# Mutating a minibinder against RlpA

The target is the probable endolytic peptidoglycan transglycosylase RlpA from Hymenobacter.

Target sequence: MGACVTGRSPAPYTESGIGTYYADKFEGRPTASGTTYRSRQLTAAHKTLPFGTVVRVTNPRNGRSVEVTITDRGPHVKGRIIDLSKEAARRIGIFGQGMAPVELRVVRAAPSR

Starting binder: SDEERPMELDTIFLDILLKNIKRMSEAAARRLARAIIAADPGLSDSERRALFRGFMDVYRFLKREAQ

In silico complex, binder last:
Amino acid sequence: MGACVTGRSPAPYTESGIGTYYADKFEGRPTASGTTYRSRQLTAAHKTLPFGTVVRVTNPRNGRSVEVTITDRGPHVKGRIIDLSKEAARRIGIFGQGMAPVELRVVRAAPSR
Amino acid sequence: SDEERPMELDTIFLDILLKNIKRMSEAAARRLARAIIAADPGLSDSERRALFRGFMDVYRFLKREAQ
Repeated sequence: MGACVTGRSPAPYTESGIGTYYADKFEGRPTASGTTYRSRQLTAAHKTLPFGTVVRVTNPRNGRSVEVTITDRGPHVKGRIIDLSKEAARRIGIFGQGMAPVELRVVRAAPSR
Repeated sequence: SDEERPMELDTIFLDILLKNIKRMSEAAARRLARAIIAADPGLSDSERRALFRGFMDVYRFLKREAQ
């Protein structure tokens, strides 16, 4: 996995990997941050980014991007770096593919605690 | 639901890829993807094409990362 936060760049966190999206069964379930998952919202799960972080997710095949808020933890499947809401997956053109390569860039850090 | 089936198939494919990517040719990956997708008779042709595209995009990505 290629993460761009290493080395000399103080710039926003970046990461490349495999993205997926929530199955329908998760609609209405609580997330790890205490919010409710709604497929029409622009949200995502990430293993470690603080809740409230906003990331731009880009599909390198078509160049489409969407900004999502991290509200949940996971995915816990090896090789996957982010689970998108259904609407986010639609906006970058991966809905129906099950999984796809994606690139992440943090565009707004979560508020300090 | 129908979306659960694509998730399970892609998890199977990804697990095999992660274990074998260094040795796996693109032709072998295509054969594997077709076999996994064919195992679910409930998929439409358009669903099969979308899954195959996603599977092969992931194969190509992981192959590049392994180099």

Every complex described here is a computed model, and every binding outcome is a prediction rather than a measurement.

1. The binder's Asp10, in helix 1, rests against the target's Gly98 and Met99. Does D10E improve or worsen predicted binding? Neither; it looks neutral, so the starting design remains the running best. Glutamate reaches the same residues, and the binder's Glu3 is no longer close to the like charge of the target's Asp24. A slightly longer acid seems to fit equally well.

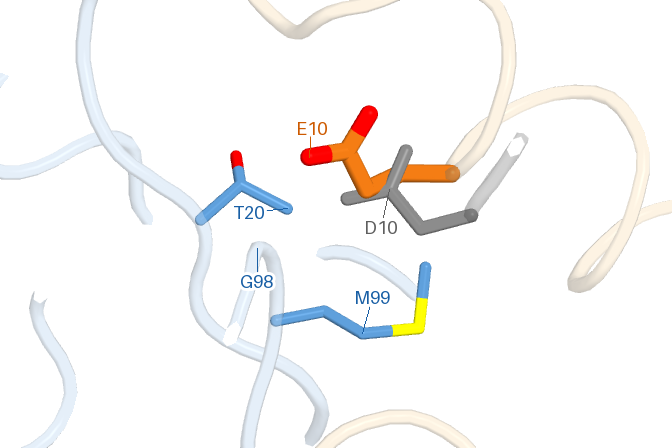
D10E, with the old side chain in gray, the new one in orange and the target's Thr20, Gly98 and Met99 in blue. The close-ups each come from a single predicted structure, whose polar contacts are dashed; the description keeps to bonds found in a majority of the models.

2. In helix 3, the binder's Asp57 forms a salt bridge with the target's Arg61 and touches its Pro101. How would modeled binding shift if the binder took on D57W? It would likely weaken a great deal. The mutant cannot be placed reliably on the target, so its contacts are unknown. Tryptophan removes the charge that paired with Arg61 and may also be too bulky.

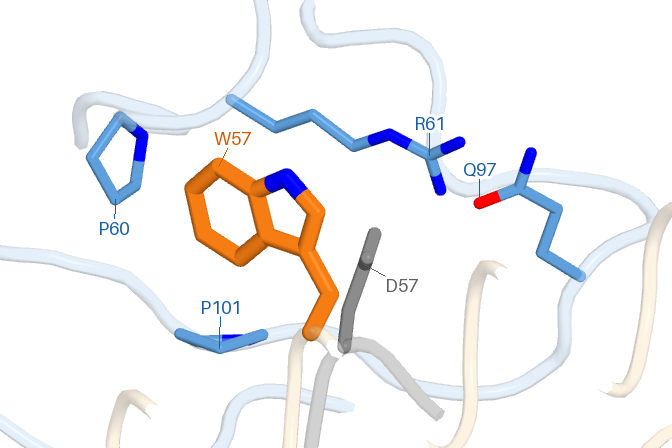
D57W beside the target's Pro60, Arg61, Gln97 and Pro101.

3. Return to the binder's Asp10, lying against the target's Gly98 and Met99. Does D10M compromise binding in the model? Yes, predicted binding is weaker. Met10 holds only Met99, and the binder's Phe13, Leu14 and Leu18 lose the target's Met99, Arg80 and Lys78, respectively. The binder's Glu4 and Met7 gain contacts, but replacing the acid with a nonpolar chain appears to unsettle helix 1.

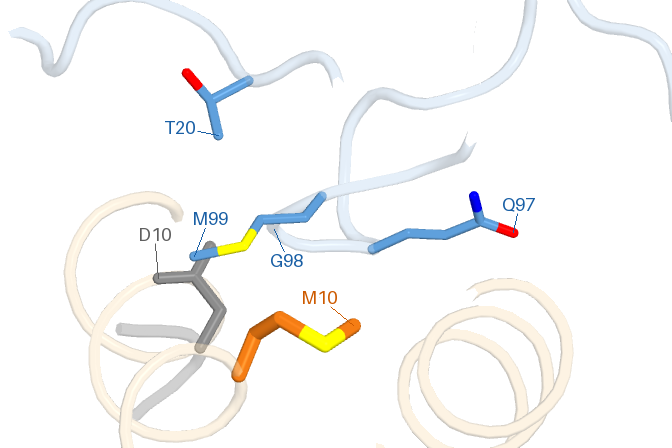
D10M with the target's Thr20, Gln97, Gly98 and Met99.

4. The binder's Leu51, in helix 3, only grazes the target's Gly96, Gln97 and Gly98. Imagine a mutant that differs from the running best only by L51I: how would its predicted affinity compare? It would be roughly unchanged. Isoleucine still skims Gly96 and Gln97, so reshaping this hydrocarbon side chain seems to offer the target loop nothing new.

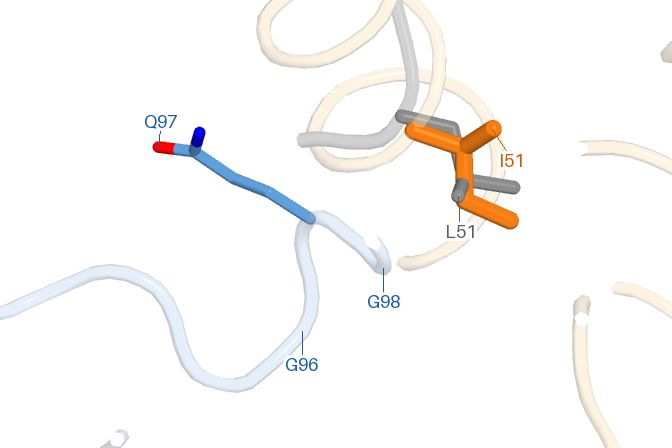
L51I near the target's Gly96, Gln97 and Gly98.

5. The binder's Asp57 pairs with the target's Arg61 and leans on its Pro101. Does D57E tend to improve or spoil modeled binding? It seems to do neither. Glutamate preserves both interactions and adds a hydrogen bond to the target's Gln97, with no evident benefit. Set beside D57W, this suggests that having an acid here matters more than its exact length.

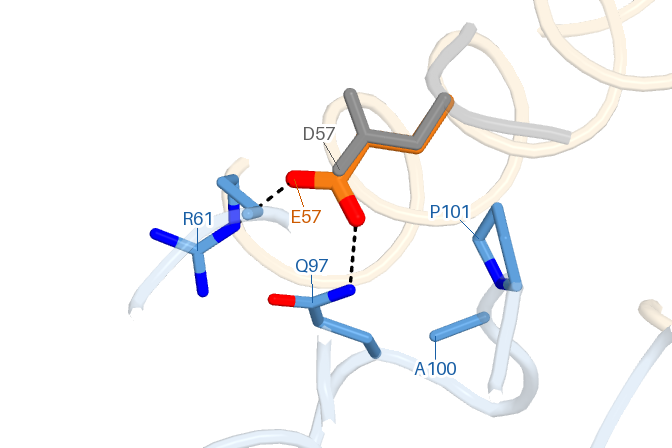
D57E among the target's Arg61, Gln97, Ala100 and Pro101.

6. The binder's Phe61, in helix 3, covers the target's strand residues Ser16, Gly17, Ile18 and Pro101. Can you tell whether F61N improves or worsens predicted binding? It worsens it severely. No trustworthy bound arrangement emerges. A small polar amide is probably a poor substitute for a broad ring that can shield this patch from water.

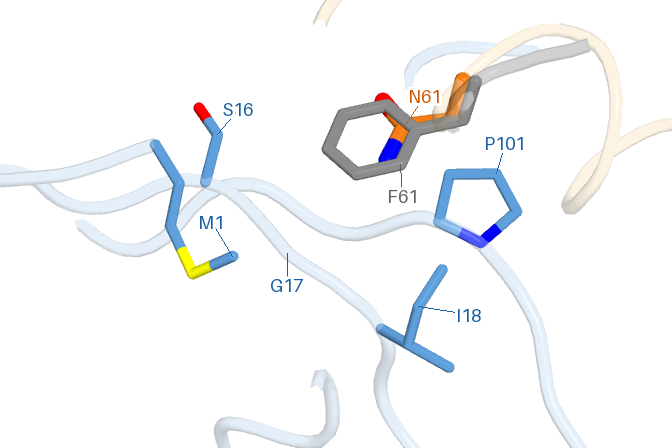
F61N with the target's Met1, Ser16, Gly17, Ile18 and Pro101.

7. Glu3, in the binder's N-terminal loop, makes a salt bridge to the target's Lys86 and touches its Phe95, while sitting near its negatively charged Asp24. How would modeled binding shift with E3A? It would probably not shift. Alanine makes no lasting contact, and the binder's Arg53 now touches the target's Gln97. Losing an attraction together with a repulsion may roughly cancel out.

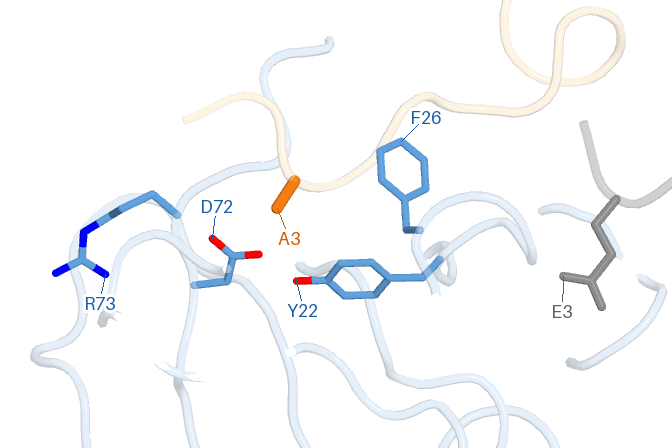
E3A, with the old binder overlaid on the new pose, beside the target's Tyr22, Phe26, Asp72 and Arg73.

8. The binder's Leu51 sits at the very edge of the target's Gly96, Gln97 and Gly98. Does L51R compromise predicted binding? It doesn't; it strengthens it, and this mutant becomes the running best. Arg51 settles against Gln97. Its long reach and polar tip probably suit this loop, rich in amide groups, better than either leucine or isoleucine does.

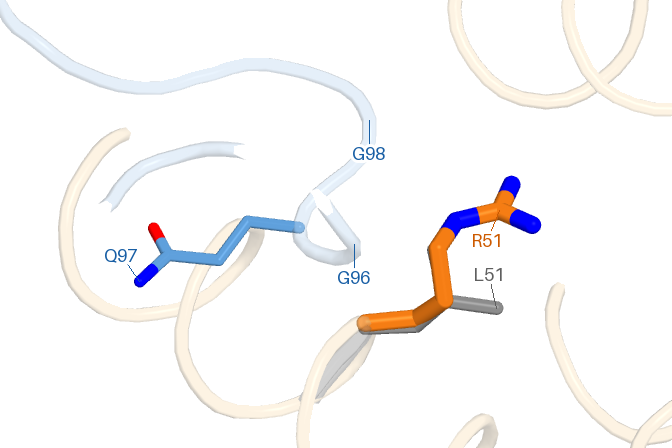
L51R alongside the target's Gly96, Gln97 and Gly98.

9. The binder's Gly54, in helix 3, lightly brushes the target's Gln97 and Met99. If a mutant differed from the running best only by G54S, how would its computed affinity compare? It would be lower, so glycine stays. Serine hydrogen-bonds to Gln97 and the backbone of Met99, and the binder's Val58 gains the target's Pro101. These gains do not explain the decline; perhaps even a small side chain crowds the gap.

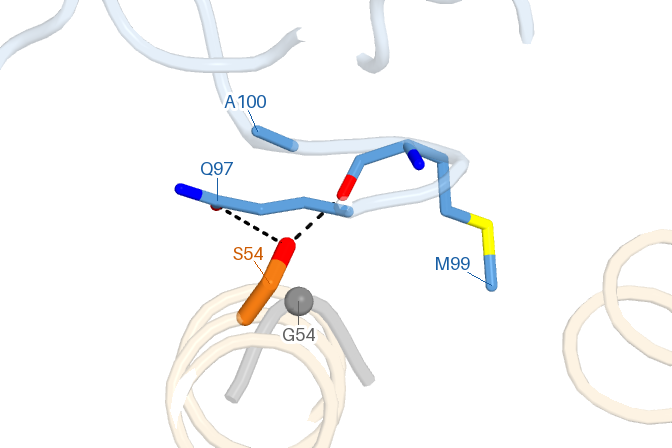
G54S facing the target's Gln97, Met99 and Ala100.

10. The ring of the binder's Phe61 spans the target's Ser16, Gly17, Ile18 and Pro101. Would you expect F61L to improve or spoil binding? It is predicted to spoil it. Leucine retains Gly17 and Pro101 but gives up Ser16 and Ile18. The setback is milder than with asparagine, suggesting that nonpolar character helps but the breadth of the ring also matters.

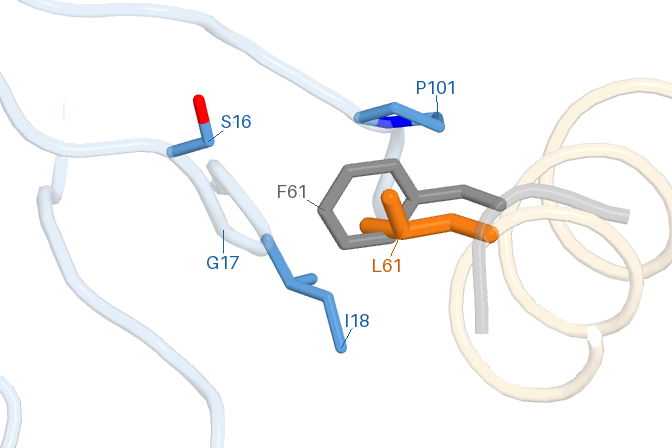
F61L beside the target's Ser16, Gly17, Ile18 and Pro101.

11. The binder's Leu18, in helix 1, lies against the target's Lys78. Does L18I make modeled binding better or worse? Neither; it appears neutral, and leucine is kept. Isoleucine meets the same lysine, whose flexible chain can presumably accommodate either shape.

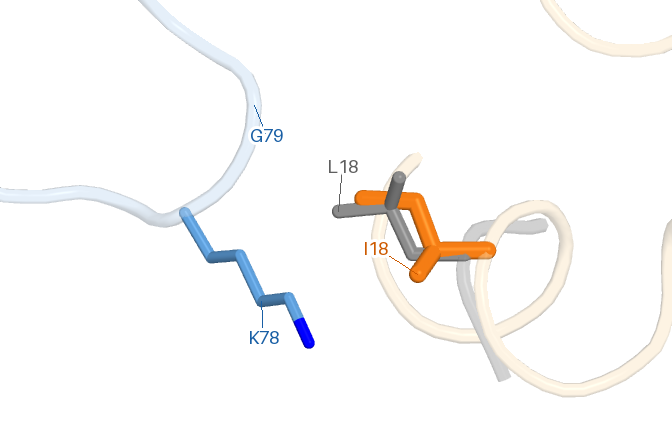
L18I near the target's Lys78 and Gly79.

12. Met7, in the binder's N-terminal loop, makes only glancing contact with the target's Arg80. How would predicted binding shift if the binder took on M7R? It would probably strengthen, and M7R joins L51R in the running best. Arg7 itself merely grazes the target's Ala23, but the binder repositions. Its Glu3 leaves the target's Asp24 and forms salt bridges with the target's Lys25 and Arg29, while its Glu4 pairs with Arg80. The binder's Leu18 loosens from the target's Lys78. The benefit looks indirect, arising from better charge pairing along the loop.

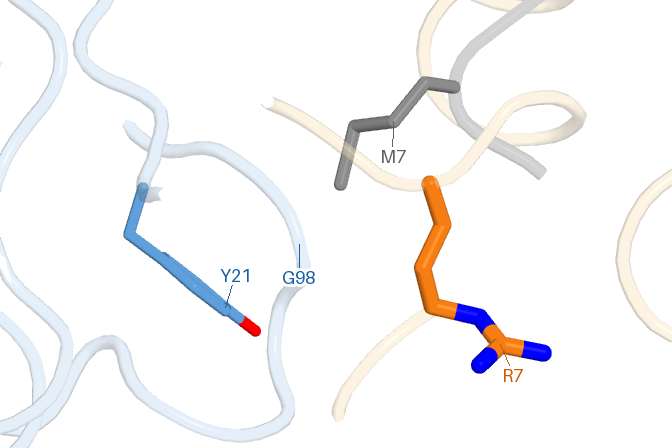
M7R with the target's Tyr21 and Gly98.

13. The binder's loop residue Glu4 now has a salt bridge to the target's Arg80. Does E4D compromise binding in the model? No, predicted binding is intact, though no better, so Glu4 stays. Aspartate keeps the bridge while coming close to the target's acidic Asp83. Either acid apparently serves as a partner for the arginine.

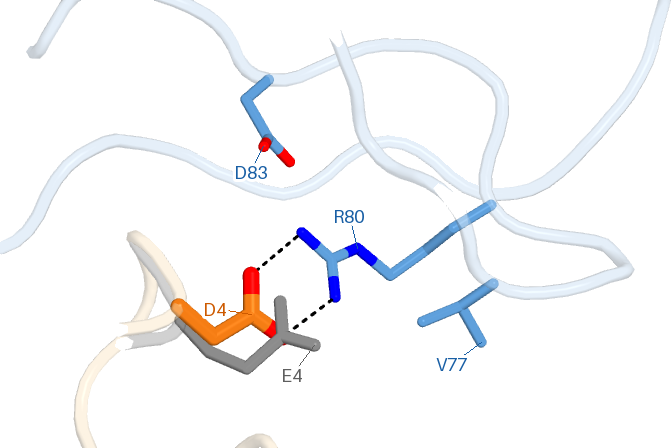
E4D among the target's Val77, Arg80 and Asp83.

14. The binder's Glu47, in helix 3, scarcely reaches the target's Gly96. Picture the running best with E47K as its only change: how would its predicted affinity compare? It would be lower. Lysine is just as peripheral. The binder's Arg51 and Val58 lose the target's Gly98 and Pro101, respectively, although the binder's Asp10 regains the target's Met99. A positive charge one turn from Arg51 may repel it and disturb how the helix sits.

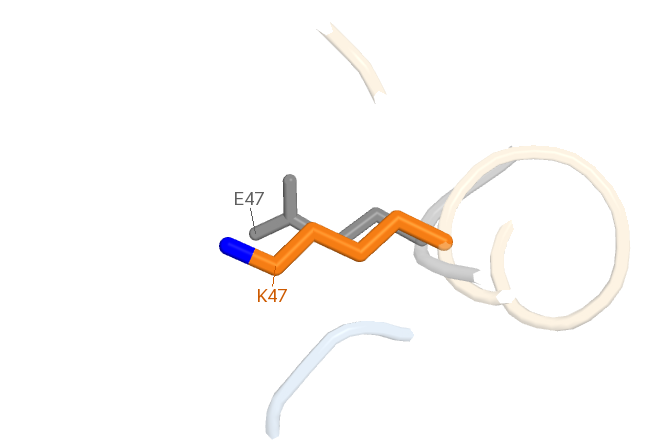
E47K, with no target residue close enough to be drawn.

15. In the current pose, the binder's Leu18 only skims the target's Val77 and Lys78. Does L18I tend to improve or spoil modeled binding in this setting? It seems to do neither. Isoleucine brushes the same residues just as lightly, so the branching of this side chain probably matters little.

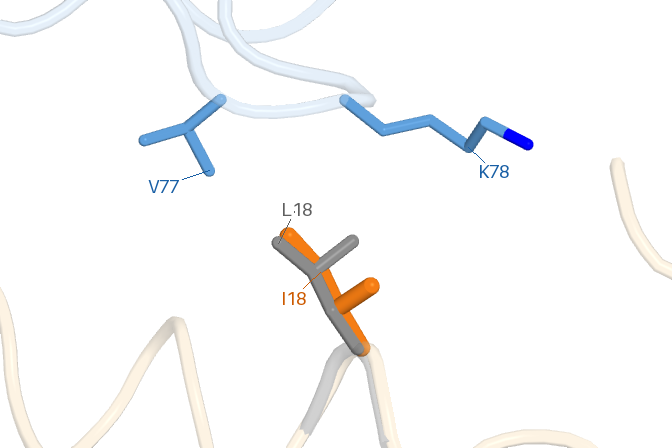
L18I beside the target's Val77 and Lys78.

16. The binder's Ser25 lies in a loop and has no persistent contact with the target. Can you tell whether S25T improves or worsens predicted binding? Neither; it looks neutral. Threonine does not engage the target either, which likely explains why the added methyl group goes unnoticed.

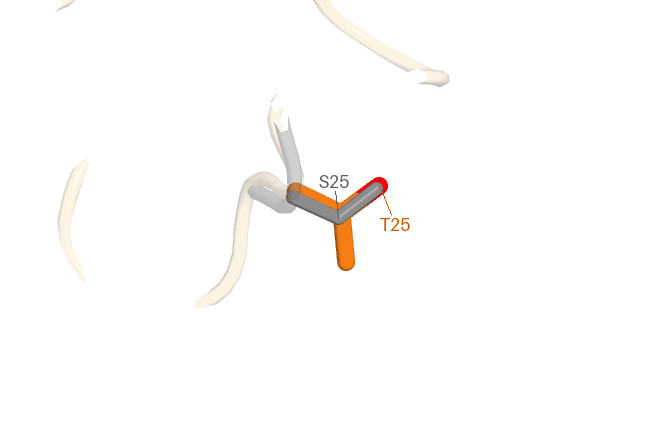
S25T, with no target residue near enough to appear.

17. The binder's Val58, in helix 3, nestles among the target's Ile18, Met99, Ala100 and Pro101. How would computed binding shift with V58L? It would likely weaken sharply. Leucine retains only Ile18. The binder's Phe13 and Phe55 also lose Met99, and its Arg51 loses the target's Gly98. The longer side chain probably overfills a snug site and props the surfaces apart.

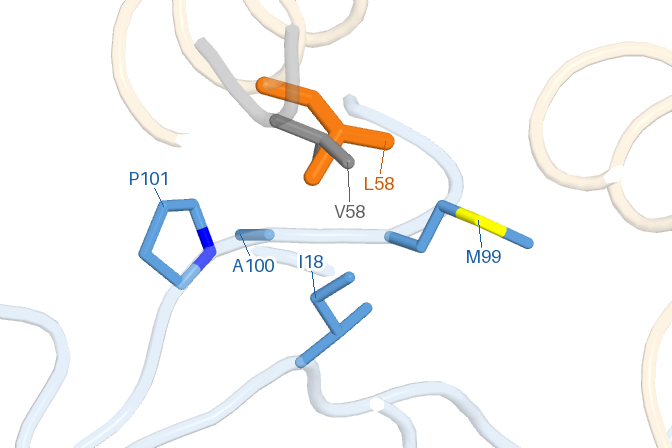
V58L with the target's Ile18, Met99, Ala100 and Pro101.

18. The binder's Phe55, in helix 3, presses on the target's Met99. Does F55Y compromise modeled binding? No, it stays about the same, and phenylalanine is retained. Tyrosine makes the same contact. Aromatic rings sit well against methionine, and the extra hydroxyl seems neither to help nor to interfere.

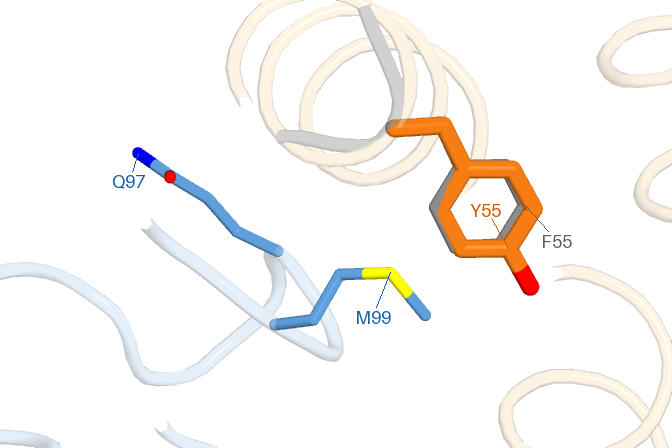
F55Y near the target's Gln97 and Met99.

19. The binder's loop residue Arg7 has just a faint contact with the target's Ala23. Imagine a mutant that differs only by R7Q: how would its predicted affinity compare? It would be lower than that of the running best. Glutamine finds no stable contact. The binder's Glu3 and Glu4 lose their salt bridges to the target's Lys25, Arg29 and Arg80, and its Leu18 returns to the target's Lys78. Neither glutamine nor methionine supports these bridges, so arginine's charge may help set the loop's position.

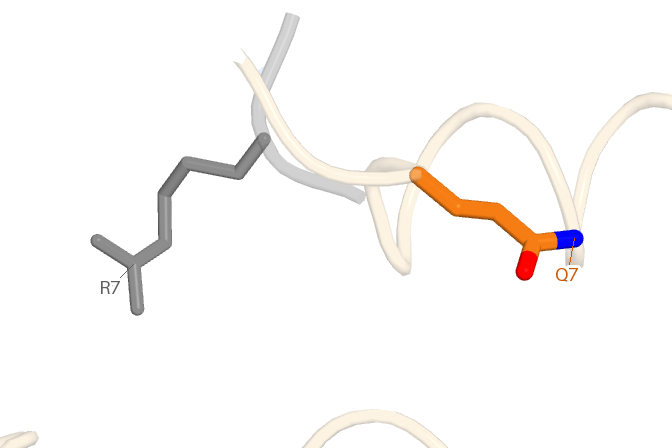
R7Q, with the old binder overlaid on the new pose and no target residue close enough to be drawn.

The best design overall carries L51R and M7R, and it is predicted to bind far better than the starting binder, with a confidently modeled interface.

Final binder: SDEERPRELDTIFLDILLKNIKRMSEAAARRLARAIIAADPGLSDSERRARFRGFMDVYRFLKREAQ

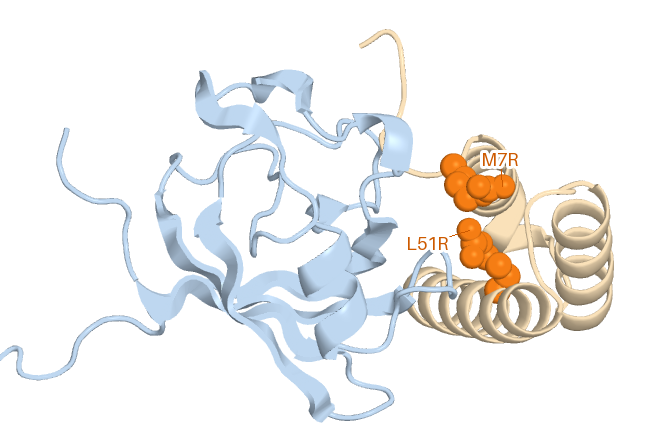
The whole final complex, with the target in pale blue, the binder in pale orange and the side chains from M7R and L51R as orange spheres.

The predictions favor a closely fitted nonpolar center around the target's Ile18, Met99 and Pro101. On the binder, this means a compact valine at position 58 and a broad phenylalanine at 61, supported by Phe13, Leu14, Leu62 and either phenylalanine or tyrosine at 55.

Around that center, they favor well-placed charges. Binder position 57 takes either acid to pair with the target's Arg61. Arginine suits position 51, where in the final model it lies along the target's Gln97 and Gly98 and hydrogen-bonds to the backbone of its Gly96. Arginine at 7 appears to help the binder's Glu3 and Glu4 reach the target's Lys25, Arg29 and Arg80. In that pose the binder's Arg5 also forms salt bridges with the target's Asp72 and Asp83 and rests on its Tyr22 and Phe26, though no mutant tests this residue.

The models tolerate conservative swaps at binder positions 4, 10, 18 and 25. They argue most strongly against leucine at 58, asparagine at 61 and tryptophan at 57. They also disfavor leucine at 61, serine in place of Gly54, methionine at 10, lysine at 47 and glutamine in place of Arg7.